The binder, a nanobody, covered a surface of helices, strand and loops on a bacterial CBS domain-containing protein. Every structure and binding effect described here came from computation, not measurement.

Target sequence: MKISEVLDKIGNIPYLAISSDCALNEATEKIAGIRQPRSIYVMDKQGRLQGTLSLGVLIREVIAARHKPQFGVRSLLTRITSEHVADIMDKHVIYAQRDDDLDKVLKRMIFHNIKEIPVVDEDQRIIGNVGILDLWRLVE

Starting nanobody: QVQLVESGGGLVQAGGSLRLSCAASGFTFSEAIMYWYRQAPGKEREWVAAINPGINLTEYADSVKGRFTISRDNAKNTVYLQMNSLKPEDTAVYYCYVYADRSYWGQGTQVTVSA

Residues were numbered sequentially along each chain, not by an antibody scheme. The covered surface included the target's loop from Met89 to His92, the adjoining Ile88, and helical residues Glu61, Phe111 and His112. Each design was built on and compared with the incumbent, the best design up to that point.

## Design 1

Binder Tyr99, in CDR3, was changed to Ser. The tyrosine had hydrogen-bonded to the backbone of target Ile88 and packed against Ile88, Met89 and Asp90. The predicted interface was far worse than that of the starting design, and no reliable binding pose emerged. Serine keeps a hydroxyl but probably lacked the reach and bulk to cover this stretch.

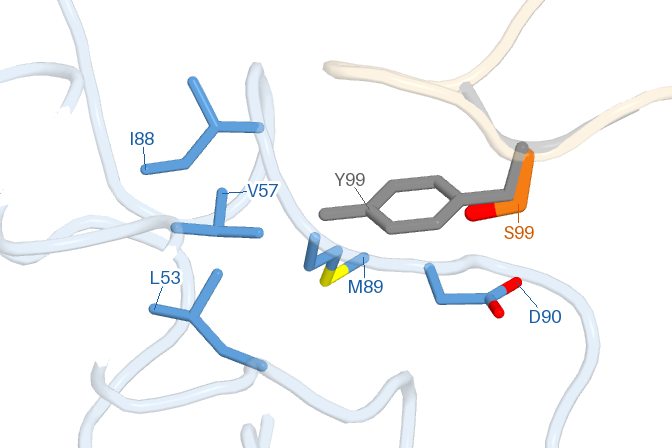
Tyr99 to Ser laid onto the earlier pose near target Ile88, Met89 and Asp90, with the old side chain gray, the new one orange and target residues blue. Throughout, dashed lines are the polar contacts of just the one model drawn; the discussion ignores those that don't recur across predictions.

## Design 2

In CDR2, Thr58 to Tyr was combined with Glu59 to Gln. Thr58 had only grazed target Phe111, while Glu59 had packed on it, formed a salt bridge with Arg108 and hydrogen-bonded to His112. The variant was predicted to perform far worse than the incumbent and could not be placed confidently. Losing the negative charge may have mattered, but the bulky new tyrosine could also have contributed.

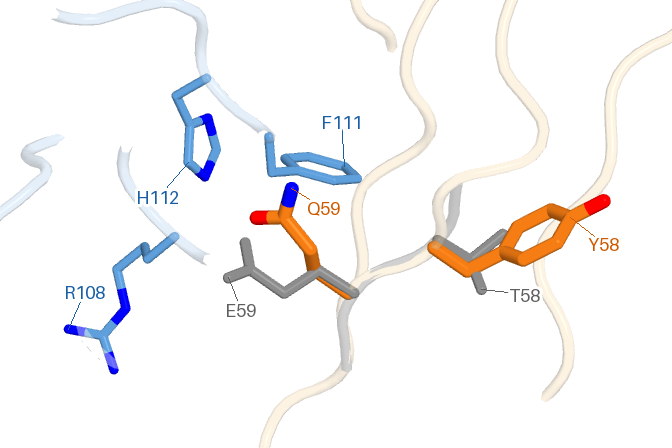
Thr58 to Tyr and Glu59 to Gln laid onto the earlier pose, with target Arg108, Phe111 and His112.

## Design 3

Pro53, a CDR2 residue without steady target contact, was changed to Ile. Modeling suggested that the binder gained affinity, and this design became the incumbent. Ile53 made no steady contact either, but binder Ile33 now packed on target Phe111 and His112. Removing the proline's backbone constraint may have let the neighboring loops settle against that patch.

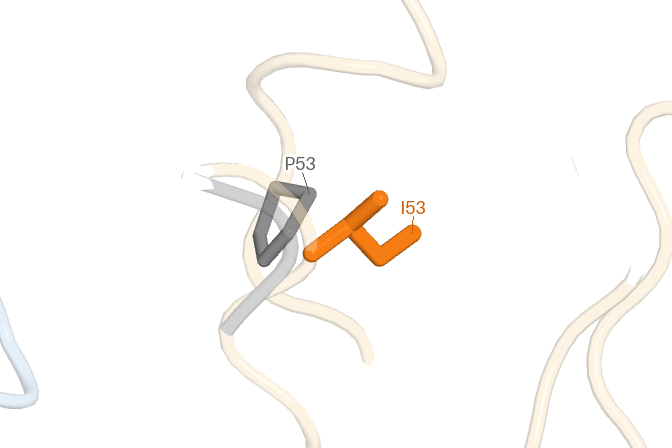
Pro53 to Ile, with no target residue close enough to be drawn.

## Design 4

Tyr97 to Arg and Tyr99 to Ile were made together in CDR3. Tyr97 had hydrogen-bonded to target Asp90 and the Lys91 backbone and packed on Lys91 and His92; Tyr99 had covered Ile88 to Asp90. The computed effect on binding was strongly unfavorable, with no dependable pose. Arginine could in principle pair with Asp90, but the simultaneous loss of two rings and their hydroxyls probably outweighed any such benefit.

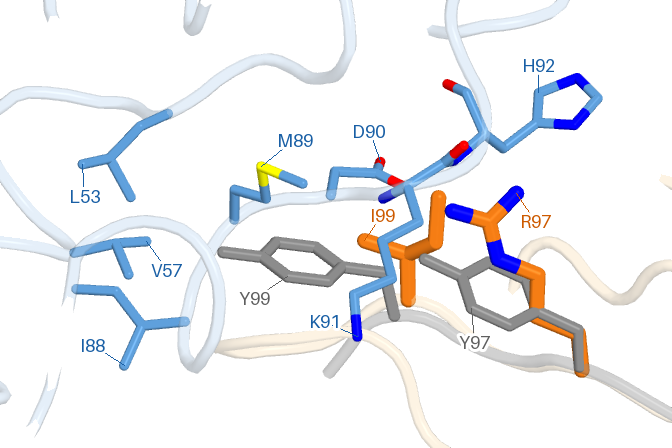
Tyr97 to Arg and Tyr99 to Ile laid onto the earlier pose, along target Ile88 to His92.

## Design 5

Ile55 to Met, in CDR2, accompanied Tyr99 to Leu. Ile55 had brushed target Ile110 and Phe111, and Tyr99 had held its hydrogen bond to the Ile88 backbone. With both substitutions, the nanobody was predicted to be a weaker binder. Met55 packed on Ile110, but Leu99 merely grazed Asp90. Binder Trp47 also lost target His92, and Tyr97 lost Lys91. Leucine, shorter and unable to hydrogen-bond through its side chain, plausibly loosened the hold on the loop.

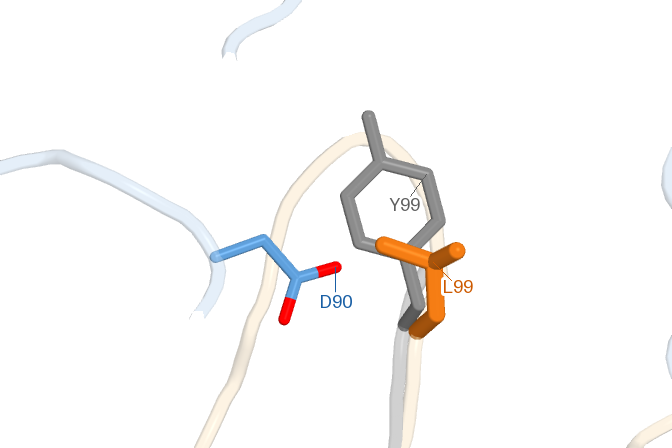
Tyr99 to Leu near target Asp90, with the old binder laid onto the new pose.

## Design 6

Gly54 to Lys, in CDR2, was paired with Ser103 to His, in CDR3. Gly54 had no steady contact, while Ser103 had hydrogen-bonded to the target's Met89 backbone and packed on Lys91. The predicted effect was an improvement, and both substitutions were carried forward.

Lys54 made no steady contact. His103 kept the serine's interactions and added packing and a backbone hydrogen bond at target Asp87. Binder Arg102 also bonded to that backbone, giving up its salt bridge with Glu61 and its proximity to the like-charged Arg79, while Tyr97 stopped packing on His92. Histidine's longer polar side chain offered a plausible explanation, although it was not tested alone.

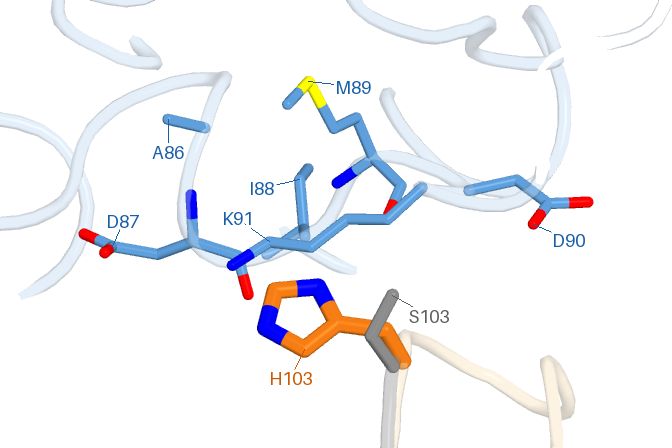
Ser103 to His beside target Asp87, Met89 and Lys91.

## Design 7

Leu57 to Ile, in CDR2, was combined with Tyr97 to Phe. Leu57 had packed on target Phe111, and Tyr97 had hydrogen-bonded to Asp90 and the Lys91 backbone. The modeled interface was much poorer than the incumbent's, and no convincing pose was found. Either altered branching beside Phe111 or the missing hydroxyl could have been responsible.

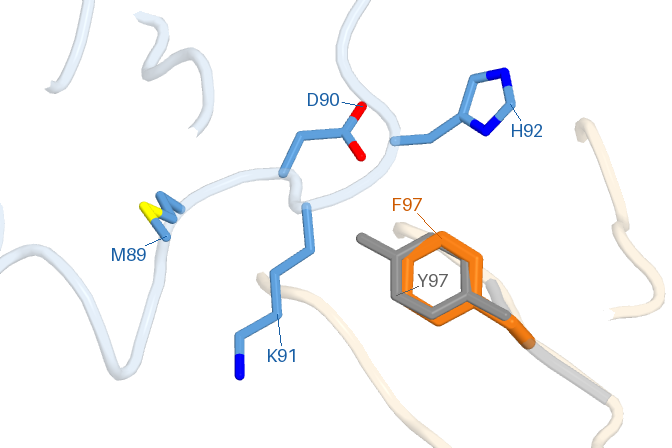
Tyr97 to Phe laid onto the earlier pose, with target Asp90, Lys91 and His92.

## Design 8

Tyr97 to Phe was made alone, at the residue that had packed on target Lys91 and hydrogen-bonded to its backbone and to Asp90. This variant was predicted to perform far worse than the incumbent, again without a reliable pose. The substitution was therefore sufficient to account for the previous result. Since phenylalanine lacks only the hydroxyl, hydrogen bonding here appeared essential.

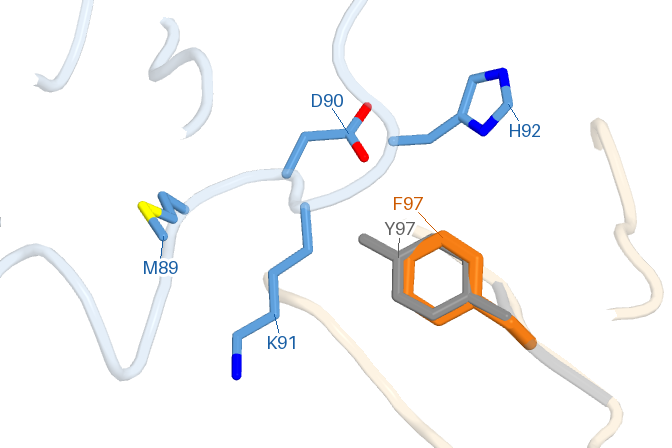
Tyr97 to Phe as a single substitution, laid onto the earlier pose beside target Asp90 and Lys91.

## Design 9

Arg102 and His103 in CDR3 were both changed to Tyr. Both had hydrogen-bonded to the target's Asp87 backbone; Arg102 had also packed on Ile88, and His103 had contacted Asp87, Met89 and Lys91. Modeling suggested that the binder lost affinity.

Tyr102 packed on target Val57 and Arg60 and hydrogen-bonded to Glu61. Tyr103 packed on Val57 and Ile88 to Asp90 and bonded to the Ile88 backbone. Binder Tyr97 regained His92 but lost Lys91, and Trp47 lost His92. The new contacts apparently did not repay those surrendered at Asp87 and along the loop.

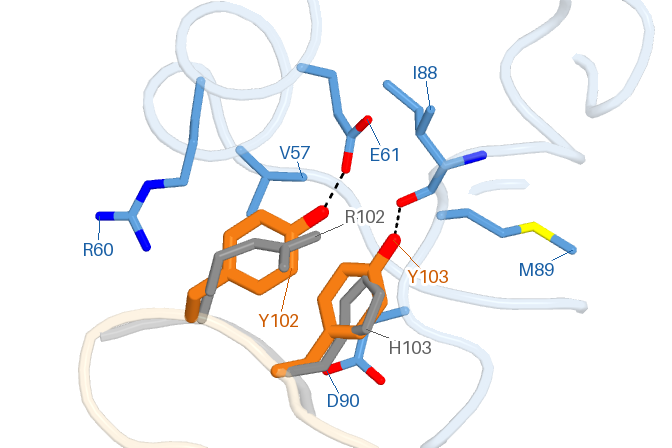
Arg102 to Tyr and His103 to Tyr near target Val57, Arg60, Glu61 and Ile88, with the old binder laid onto the new pose.

## Design 10

Tyr35 to Gly, in CDR1, accompanied Ile51 to Ala, in CDR2. Tyr35 had packed on target His92 and His112 and hydrogen-bonded to the latter; Ile51 had only skimmed Phe111. The prediction for binding was strongly unfavorable.

Ala51 still skimmed Phe111, but Gly35 made no steady contact and the pose shifted. Binder Asn52, Tyr99 and Asp101 picked up target Asn113, Ile94 and Val57, respectively, while Trp47 lost His92 and the hydrogen bonds from Glu59 to His112 and Tyr97 to Asp90 disappeared. Removal of the ring spanning both histidines was the likelier cause.

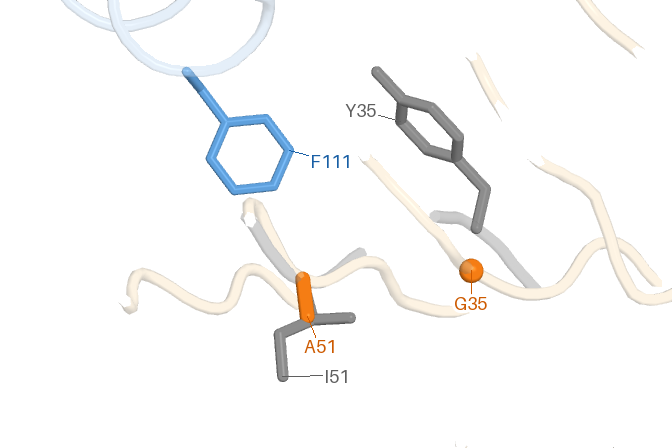
Tyr35 to Gly and Ile51 to Ala with target Phe111, the old binder laid onto the new pose.

## Design 11

Asn52 to Trp, in CDR2, was paired with His103 to Tyr. Asn52 had packed on target Phe111 and hydrogen-bonded to its backbone, and His103 had bonded to the Asp87 and Met89 backbones. The nanobody was predicted to become a much weaker binder, with no trustworthy pose. Tyr103 had been compatible with a pose in design 9, so crowding by Trp52 was a reasonable but unproven explanation.

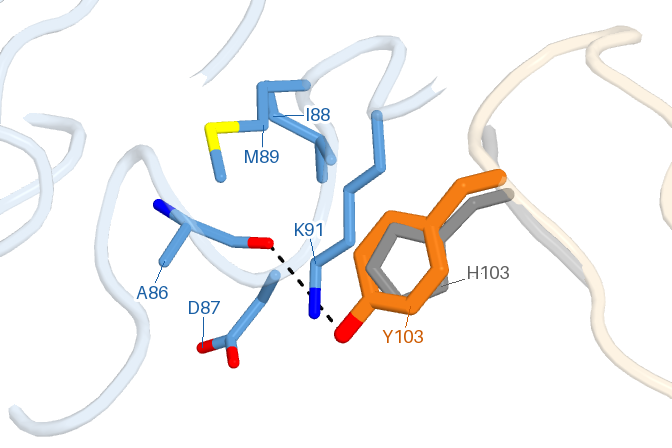
His103 to Tyr near target Asp87, Met89 and Lys91.

## Design 12

Met34 to Ile, in CDR1, was combined with Asp101 to Trp, in CDR3. Met34 had no steady target contact, and Asp101 had sat close to the like-charged target Glu61. Judged against the incumbent, computed binding improved, and both substitutions were retained. Ile34 made no steady contact, whereas Trp101 packed on target Arg60. Trading charge repulsion for an aromatic face against arginine probably helped, though an indirect contribution from Ile34 could not be excluded.

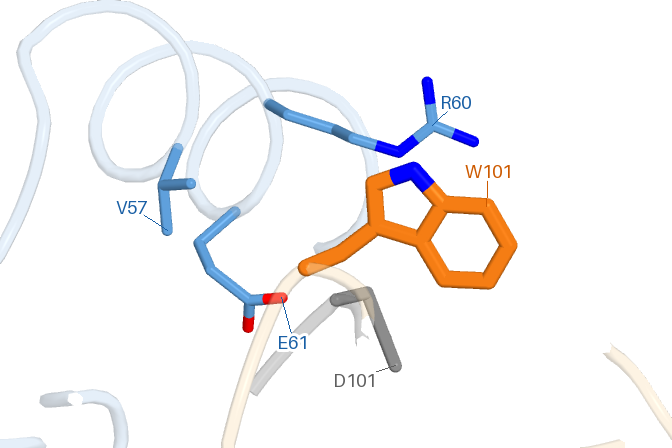
Asp101 to Trp beside target Val57, Arg60 and Glu61.

## Design 13

Tyr35, which had packed on target His92 and His112 and hydrogen-bonded to His112, was changed to Leu. The predicted interface was far inferior to the incumbent's, and the binder found no well-defined pose. Together with the glycine variant, this suggested that the site needed tyrosine's ring, its hydroxyl or both, beyond simple hydrophobic bulk.

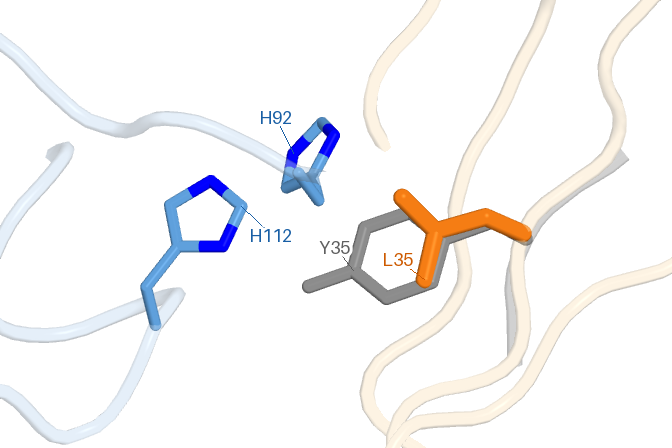
Tyr35 to Leu with target His92 and His112.

## Design 14

Asn52 to Arg accompanied Tyr99 to Lys. Asn52 had bonded to the target's Phe111 backbone, while Tyr99 had bonded to the Ile88 backbone and packed on Val57, Met89 and Asp90. The variant was expected to perform much worse than the incumbent and yielded no reliable pose. Long, charged side chains probably fitted these sites poorly, but their effects could not be separated.

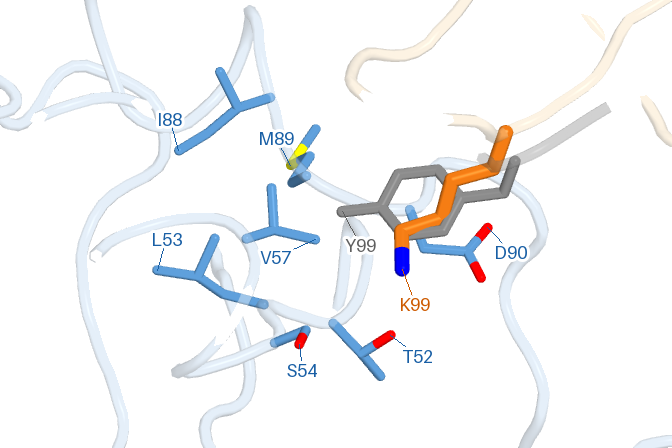
Tyr99 to Lys near target Val57, Ile88, Met89 and Asp90.

## Design 15

Tyr35 to Leu was paired with His103 to Trp. Tyr35 had spanned target His92 and His112, and His103 had packed on Asp87 and Lys91 and bonded to the Asp87 and Met89 backbones. Modeling suggested a large loss of affinity.

Leu35 packed on His92 but not His112. Trp103 kept the histidine's packing and bonded to the Ala86 and Asp87 backbones. Binder Tyr37 and Tyr97 gained packing on target His92, and Tyr99 on Ile88. These additions apparently could not offset Leu35, which had been strongly unfavorable alone.

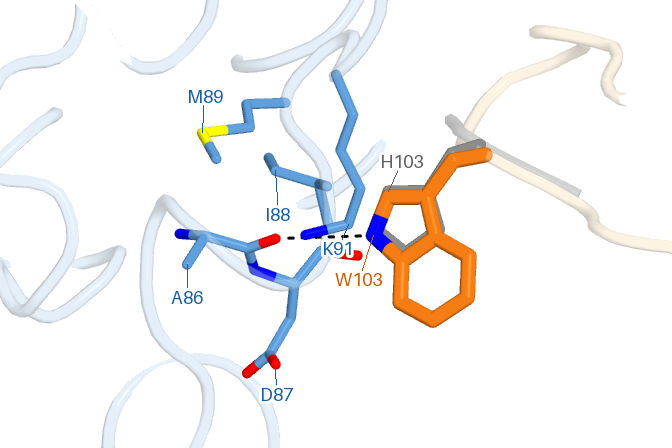
His103 to Trp beside target Ala86, Asp87 and Lys91.

## Design 16

Glu59, which had packed on target Phe111 and hydrogen-bonded to His112, was changed to Ala. The computed effect on binding was highly unfavorable, and no credible pose remained. Alanine could supply neither the reach nor the hydrogen bond. Together with the glutamine variant in design 2, this hinted that the carboxylate itself mattered.

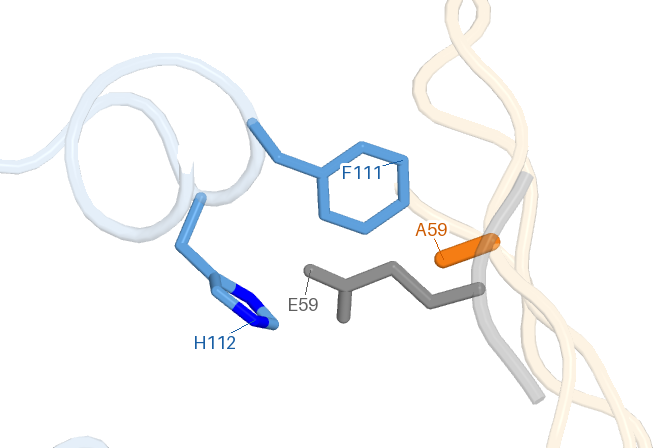
Glu59 to Ala with target Phe111 and His112.

## The resulting design and the target's preferences

Design 12 was the best overall, with a confidently modeled interface and far better predicted binding than the start. It carried Met34 to Ile, Pro53 to Ile, Gly54 to Lys, Asp101 to Trp and Ser103 to His.

Final sequence: QVQLVESGGGLVQAGGSLRLSCAASGFTFSEAIIYWYRQAPGKEREWVAAINIKINLTEYADSVKGRFTISRDNAKNTVYLQMNSLKPEDTAVYYCYVYAWRHYWGQGTQVTVSA

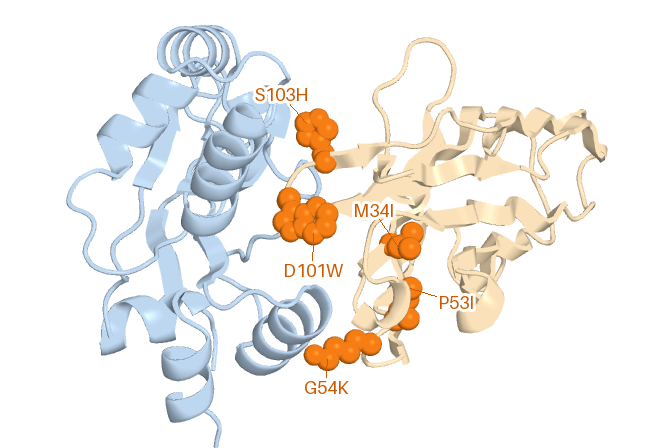
The final complex, with the target pale blue, the binder pale orange and side chains differing from the start as orange spheres.

The predictions favored three binder tyrosines: Tyr35 across target His92 and His112, Tyr97 hydrogen-bonding to Asp90 and the Lys91 backbone, and Tyr99 reaching the Ile88 backbone. They also favored an acidic Glu59 beside His112 and, less certainly, a compact, polar Asn52 at the Phe111 backbone. Binder Ile33, Ala50 and Leu57 supplied nonpolar packing on Phe111, while framework Tyr37 and Trp47 met His92.

In CDR3, the favored designs placed an aromatic residue rather than an acid at position 101, near target Arg60 and Glu61, and used Arg102 and His103 to hydrogen-bond to the Asp87 backbone. Isoleucine was preferred to proline at position 53, apparently indirectly. The predictions argued against replacing the three tyrosines, removing the carboxylate at 59, or enlarging position 52, and no design with a larger ring at 103 improved. Extra contacts elsewhere did not make up for lost hydrogen bonds to the target's loop and His112.